# A Helical Minibinder on the Surface of an NAD(+) Kinase

The surface covered by this minibinder lay across strands, helices and loops of an NAD(+) kinase from Opisthorchiidae, mixing nonpolar side chains with charged ones. All structures here were modelled, and every effect on binding is a prediction rather than a measurement.

Target sequence: MLHQQLLRKGVDADWLLARHKIHNEKLSEFQQILRLKGLNVRVADRNSYTAEAIAWADMIFTAGGDGTFLMGASKIMDCRKLIIGLNTDPDFCIWRNRLRVSLLHNTSQQLRFTLLDKRKWVVQEWTSEKLDCPPEYILPSVIEREYPLVPQYARSTMVRTSLPLLALNEVFIGESVSARVSKYELGVDGVNLLRRKSSGMIVVTGTGSTSWYLQGTALSPHTVAEVLKVAKAVYVERDGERAEYRRHHGSTQSLSVINRLVEQTNPQNDHLENSVVREITERYNARLPFDPEDRRMAYVIFEPMSDGTDMEPSRGYASNLQVRSLMLDSHLVFDGARAFSFPYGSVAEFSIDPSDALCCIRLRNHS

Starting binder sequence: MRERRRRIREEIAESLQEFVDEFEDSDDDDELELLNRFAIRFADLYRRATGASPSRALNIFRRFFIVLYTLFRLSSR

A model of the two together, with the target as the first chain:
Amino acid sequence: MLHQQLLRKGVDADWLLARHKIHNEKLSEFQQILRLKGLNVRVADRNSYTAEAIAWADMIFTAGGDGTFLMGASKIMDCRKLIIGLNTDPDFCIWRNRLRVSLLHNTSQQLRFTLLDKRKWVVQEWTSEKLDCPPEYILPSVIEREYPLVPQYARSTMVRTSLPLLALNEVFIGESVSARVSKYELGVDGVNLLRRKSSGMIVVTGTGSTSWYLQGTALSPHTVAEVLKVAKAVYVERDGERAEYRRHHGSTQSLSVINRLVEQTNPQNDHLENSVVREITERYNARLPFDPEDRRMAYVIFEPMSDGTDMEPSRGYASNLQVRSLMLDSHLVFDGARAFSFPYGSVAEFSIDPSDALCCIRLRNHS
Amino acid sequence: MRERRRRIREEIAESLQEFVDEFEDSDDDDELELLNRFAIRFADLYRRATGASPSRALNIFRRFFIVLYTLFRLSSR
Repeated sequence: MLHQQLLRKGVDADWLLARHKIHNEKLSEFQQILRLKGLNVRVADRNSYTAEAIAWADMIFTAGGDGTFLMGASKIMDCRKLIIGLNTDPDFCIWRNRLRVSLLHNTSQQLRFTLLDKRKWVVQEWTSEKLDCPPEYILPSVIEREYPLVPQYARSTMVRTSLPLLALNEVFIGESVSARVSKYELGVDGVNLLRRKSSGMIVVTGTGSTSWYLQGTALSPHTVAEVLKVAKAVYVERDGERAEYRRHHGSTQSLSVINRLVEQTNPQNDHLENSVVREITERYNARLPFDPEDRRMAYVIFEPMSDGTDMEPSRGYASNLQVRSLMLDSHLVFDGARAFSFPYGSVAEFSIDPSDALCCIRLRNHS
Repeated sequence: MRERRRRIREEIAESLQEFVDEFEDSDDDDELELLNRFAIRFADLYRRATGASPSRALNIFRRFFIVLYTLFRLSSR
């Protein structure tokens, strides 16, 4: 893990290689000293950081930035393991919530697990493995109450499987073939939303809210400026129409914050307007991430297709989230690496249980 | 439960900073005392947060602080 993370492609390789050589020498001395003090030590790289190695360890140390730490943490399923990030900025303990997924599916459906190789993700190679996840029978009356997305005709043939993985960052939901439109029904905290068509969706924890979720929801100052320019044009036109109407029909007086914001984006005052655009952008983007210990999850629908419901939210928060598959060949991808089949008509239920939280410690850099 | 964890998290962070500060002021003769004191304190905080047995928590955090000490000593050379 340490060795692999310091050799990233596209980074200043000469500086990283020199620092890496220093760390490798100290790493050997470090291991020797720890073994002399009676500790059992194993060093893992990207290929040897396996479920078996994780099961062996009482404590896991990662060296590198936040990306290395979160990748290492995402593979720990046992909440009693302790993971510690070295050479990171934060120096306190966080209980990071994880997503638990239960799949309500037809008794005739076999669930398949596929390990996705990140290095081969672009070529969409799949490795299938049968899972030993015994399903649970659920009474139809419980299904009717707890799973409103399940139609009445399907309730008597459903079982529930608690998937044996937890997601630290996110679960992606979508068609296995990227050219296909993903179709599903979404239930947020017991409220059914209409059928959705999109490029897929993600469900994220607070820990995951600073990665793919943020990249997919954050706005650039350029985008905010362009939206405000269009908003200015719309409100200038409407204000002219309202002024014309008032001169002919009497008036009611109103001023809006939107009109004032549009006026502040006037090109004649570019310096001040640019600082306002930056502030708006910063305030908007600052609301997107949320606390890793927050019991809520967030969802994002990617590239939603219009079907006459254009004002439906493409993102939101939930304490309990249900997604019903309307896809012939789709998957649930945990933390970008591990996929389960998501059969047509099945319901994925997402929840956060505090007992699933992973205790994470970050150490202050000590120079 | 959530508020309890938050308070314990804050105590852990304070204890880690205190350890760093005392390590910087310590010499070789202080190392065993420093390790043991912070291992006991950290194990108590962990036990209160998780319900782990006292002896198991102490064993874990004695090893944790041995690792921290070794890391800090090698980094200071």

The binder had three helices, and met the target mainly through the first and third. Each mutation was made in the working design, the best binder up to that point.

## R9→Y/A13→R

In helix 1, binder R9 lay against target C93 and formed a salt bridge with E293, while binder A13 touched target F92. For R9→Y/A13→R, binding probably deteriorated. The complex could not be modelled reliably. Lost charge pairing or crowding near F92 might explain this, and both mutations were dropped.

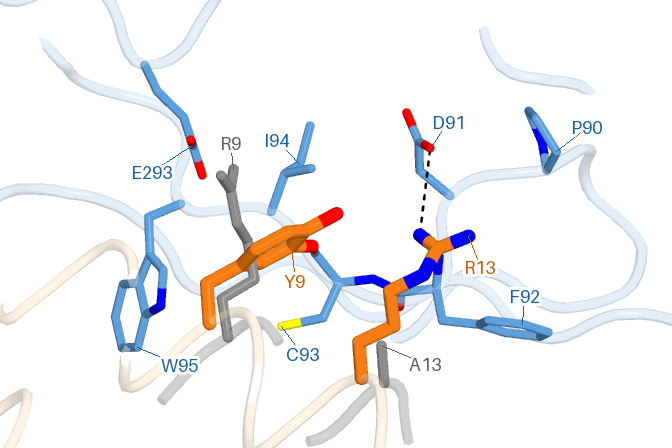
R9→Y/A13→R near target F92, C93 and E293, with old side chains gray, new ones orange and target residues blue. Only one of the repeated predictions is pictured each time, with dashes for its possible hydrogen bonds; the text counts only contacts that most of the models share.

## R2→W/V20→R

Also in helix 1, binder R2 had no stable partner and V20 only grazed target H366. Following R2→W/V20→R, predicted binding was greatly enhanced. W2 rested on target R295 and P354 and hydrogen-bonded to N97. R20 paired with target D91 and hydrogen-bonded to the backbone of R364, despite that residue's like charge. Two underused positions had apparently found partners, and both mutations entered the working design.

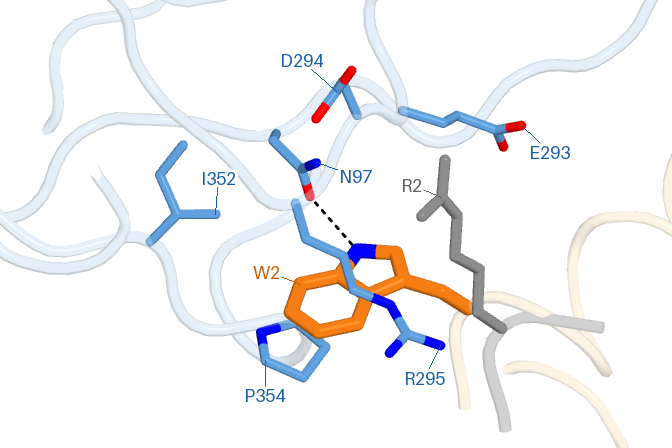
R2→W with target N97, R295 and P354.

## I60→L/S75→Q

In helix 3, binder I60 touched target M59, and S75 touched target H366. I60→L/S75→Q was predicted to strengthen binding. L60 reached target L82 as well as M59, while the longer Q75 hydrogen-bonded to the H366 backbone. Either gain could have been responsible, and both mutations were kept.

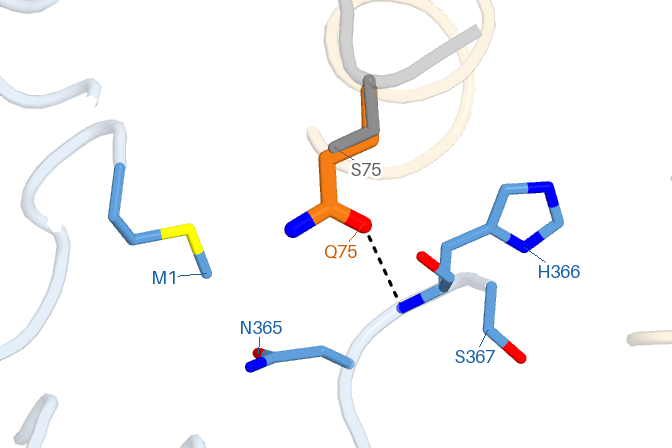
S75→Q with target N365, H366 and S367.

## R63→I/F64→W

Binder R63, in helix 3, lay on target L39 and formed a salt bridge with D58. Its neighbour F64 sat against target M59, I84 and I361. Under R63→I/F64→W, the modelled interaction was strongly disfavoured, and no dependable binding geometry emerged. Tryptophan may have been too bulky for the site, although the salt bridge was removed too. Neither mutation was retained.

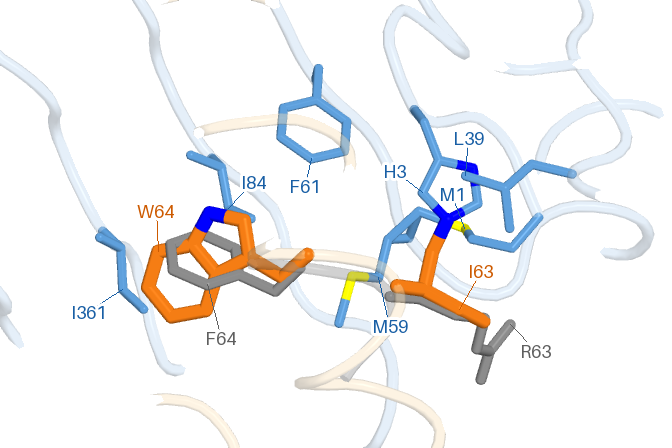
R63→I/F64→W with target L39, M59, I84 and I361.

## W2→R/R20→E

Binder W2 engaged target N97, R295 and P354, and R20 engaged target D91 and R364. With W2→R/R20→E, predicted affinity was far lower than that of the working design. R2 found a salt bridge with target D291 and E20 hydrogen-bonded to target H366, but these evidently did not replace the aromatic packing and the D91 pairing. W2 and R20 stayed.

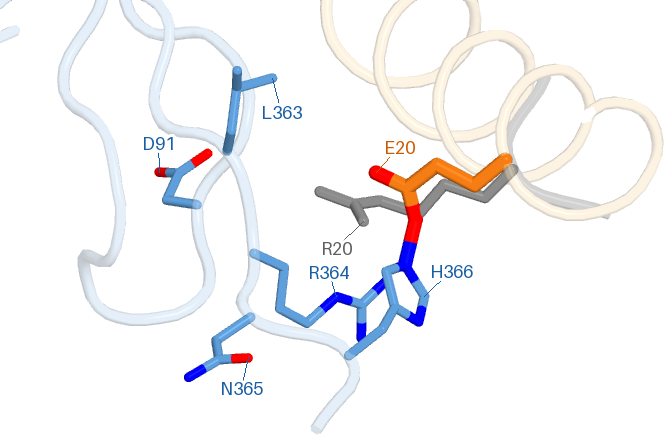
R20→E with target D91, R364 and H366.

## I66→M/L71→F

Along helix 3, binder I66 contacted target K37 and L39, and L71 contacted target F30 and L86. The computed effect of I66→M/L71→F on affinity was detrimental. M66 kept only L39, while F71 had the same partners as leucine. The lost K37 contact or a poorer fit of the ring may have mattered, and the pair was discarded.

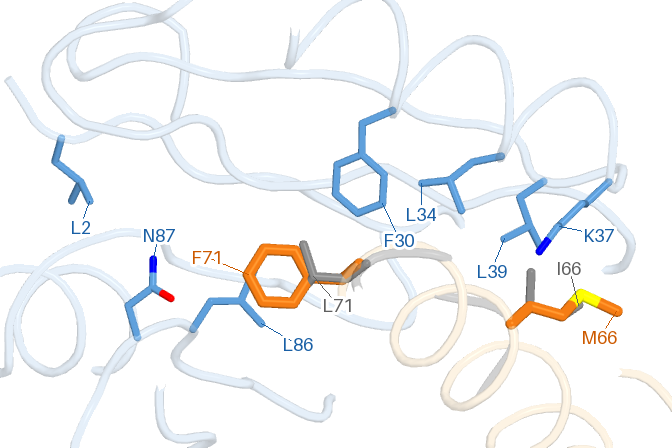
I66→M/L71→F with target F30, K37, L39 and L86.

## A13→V

Binder A13 by now only brushed target D91. For the A13→V variant, binding probably improved. Valine packed against target D91 and F92, suggesting that a small branched side chain filled space that alanine had left open. Nearby, binder R6 gained a salt bridge with target E293. V13 joined the working design.

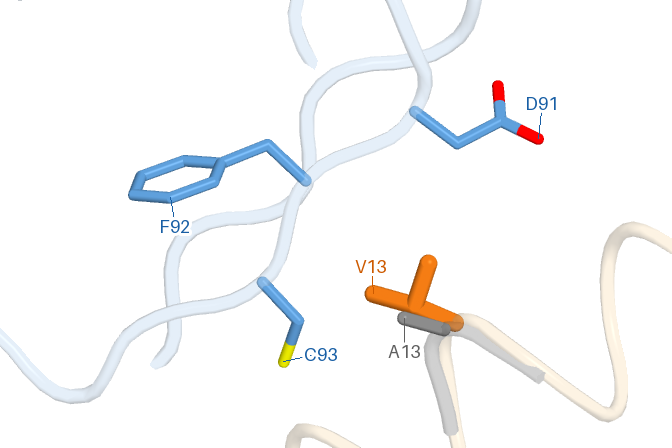
A13→V with target D91, F92 and C93.

## N59→R/R63→S

Binder N59, in helix 3, had no lasting target contact, whereas R63 met target L39 and D58. Following N59→R/R63→S, predicted binding was essentially unaltered. R59 found no partner, and S63 gave up the salt bridge and scarcely reached the target. That bridge therefore seemed dispensable, pointing tentatively to F64→W in the earlier loss. The working design stood.

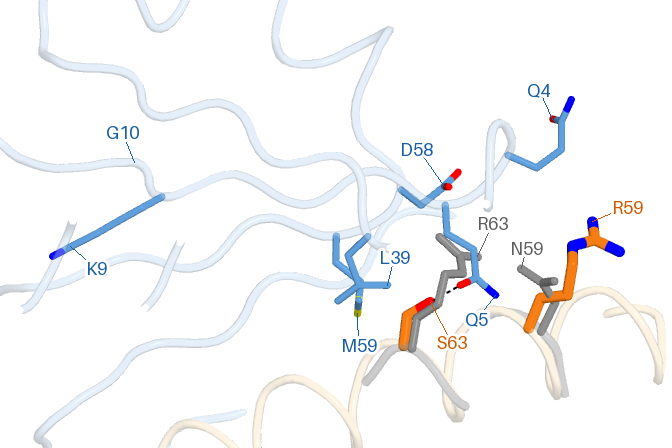
N59→R/R63→S with target L39, D58 and M59.

## R4→E/L68→Y

Binder R4, in helix 1, made no consistent target contact, while L68, in helix 3, rested on target L363. R4→E/L68→Y was predicted to weaken binding greatly. E4 remained unpartnered and Y68 still touched L363, but binder W2, R6 and R9 each lost an interaction. A larger, more polar ring might have shifted the binder, though the charge reversal could also have contributed. Both were set aside.

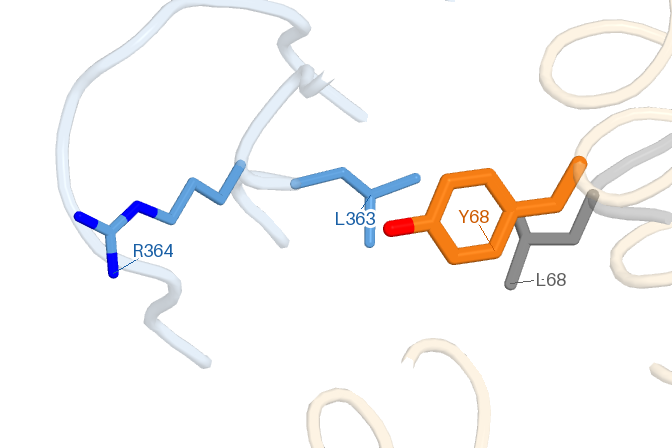
L68→Y with target L363 and R364.

## R47→S

Binder R47, in helix 2, had no regular partner on the target. Under R47→S, the modelled interaction was practically unaffected. Serine made no contact either, as would be expected of a position away from the interface. The mutation was not carried forward.

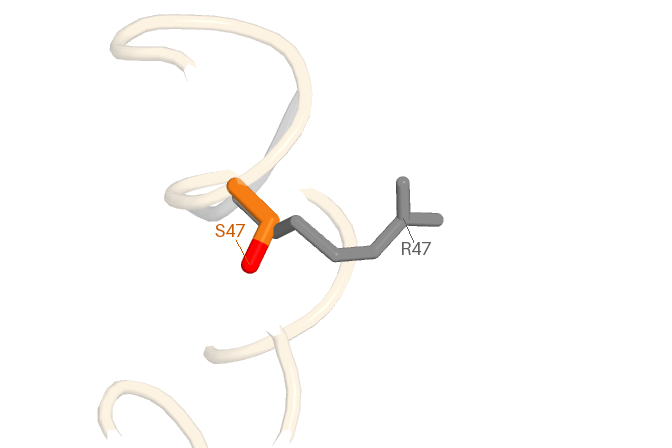
R47→S, with no target residue close enough to be drawn.

## R20→E

Binder R20 paired with target D91 and bonded to the R364 backbone. With R20→E alone, affinity was predicted to be lower. Glutamate formed a salt bridge with target R364, but lost the backbone bond and placed a negative charge near D91. This site appeared to prefer arginine even with another arginine close by, and R20 remained.

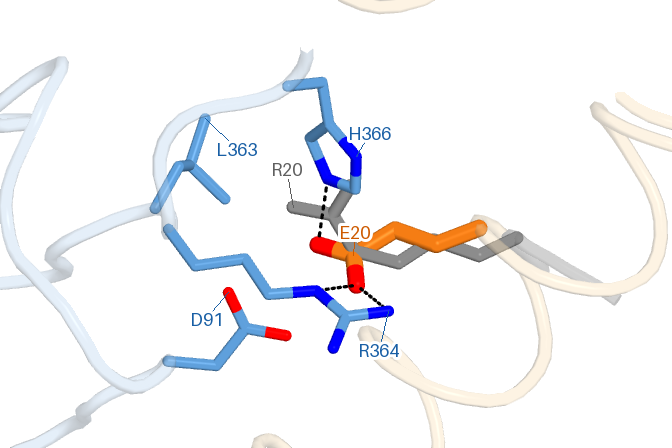
R20→E with target D91, R364 and H366.

## R63→S/L68→Y

Binder R63 contacted target L39 and D58, and L68 contacted target L363. The expected effect of R63→S/L68→Y on affinity was detrimental. S63 lost the salt bridge, Y68 stayed on L363, and helix 1 again shed contacts. Because serine had been tolerated before and both tyrosine designs had declined, Y68 was the likelier cause, though it was never tried alone. Neither mutation was kept.

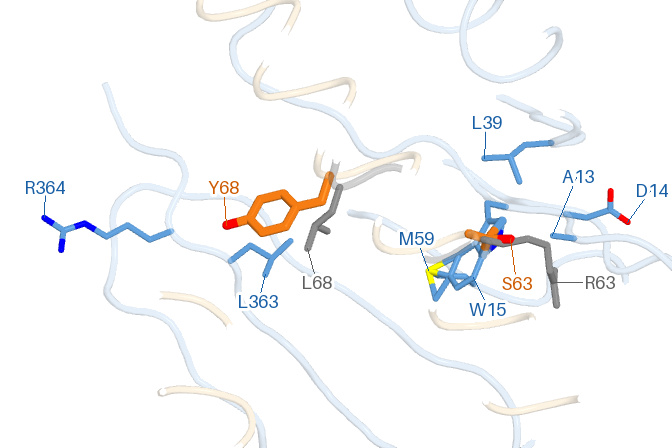
R63→S/L68→Y with target L39, M59 and L363.

## R6→E/L74→F

Binder R6, in helix 1, formed salt bridges with target D291 and E293, while L74, in helix 3, lay on target E29, F30 and I33. For R6→E/L74→F, binding probably deteriorated. F74 added target K26 to its neighbours, but E6 lost both bridges. Placing a carboxylate near two others plausibly outweighed any extra packing, and the working design was left as it was.

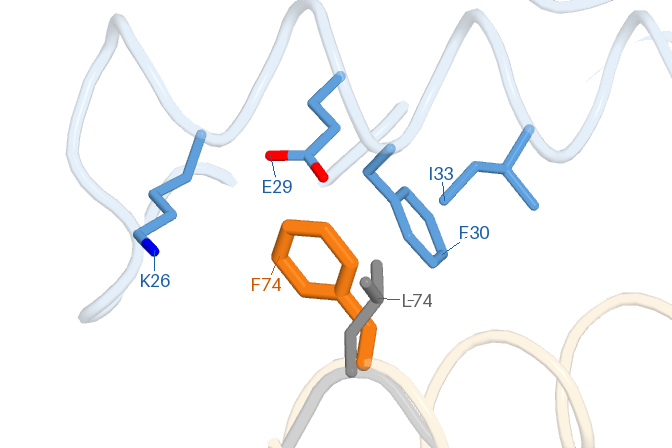
L74→F with target K26, E29, F30 and I33.

## R20→P/V67→G

Binder R20 engaged target D91 and R364, and V67, in helix 3, sat against target L34 and F61. Following R20→P/V67→G, predicted binding was sharply reduced, and the binder could not be placed with any certainty. Proline and glycine both tend to destabilize helices, and each also removed a contacting side chain. Both were rejected.

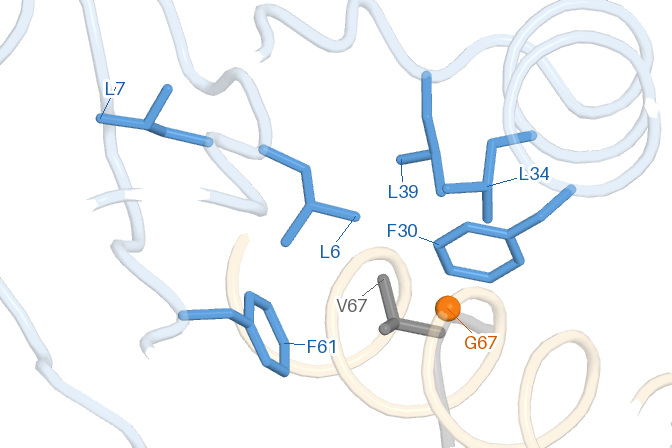
V67→G with target F30, L34 and F61.

## The resulting design

The best design carried R2→W/A13→V/V20→R/I60→L/S75→Q. It was predicted to bind far better than the starting binder, through a confidently modelled interface.

Final binder sequence: MWERRRRIREEIVESLQEFRDEFEDSDDDDELELLNRFAIRFADLYRRATGASPSRALNLFRRFFIVLYTLFRLQSR

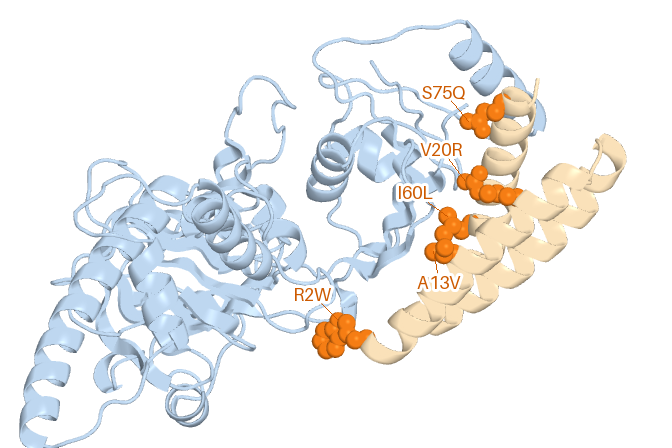
The whole final complex, with the target pale blue, the binder pale orange and side chains that differ from the start as orange spheres.

## What the predictions favoured

On binder helix 1, the predictions favoured arginines at 6 and 9 facing target D291 and E293, and at 20 facing target D91. They also favoured tryptophan at 2 against target R295 and P354, and a compact valine at 13 beside target F92.

On binder helix 3, the preferred face was nonpolar and closely fitted: L60, F64, I66, V67, L68, L71 and L74 covered a patch including target F30, I33, L34, L39, M59, F61 and L363. Glutamine at 75 added backbone hydrogen bonding at its end. Binder positions 47, 59 and 63 appeared more tolerant.

The predictions argued most directly against glutamate at binder position 20. On the evidence of paired mutations only, they also discouraged glutamate at 6, tyrosine at 9, arginine at 13, larger aromatics at 64, 68, 71 and 74, and proline or glycine within the contacting helices.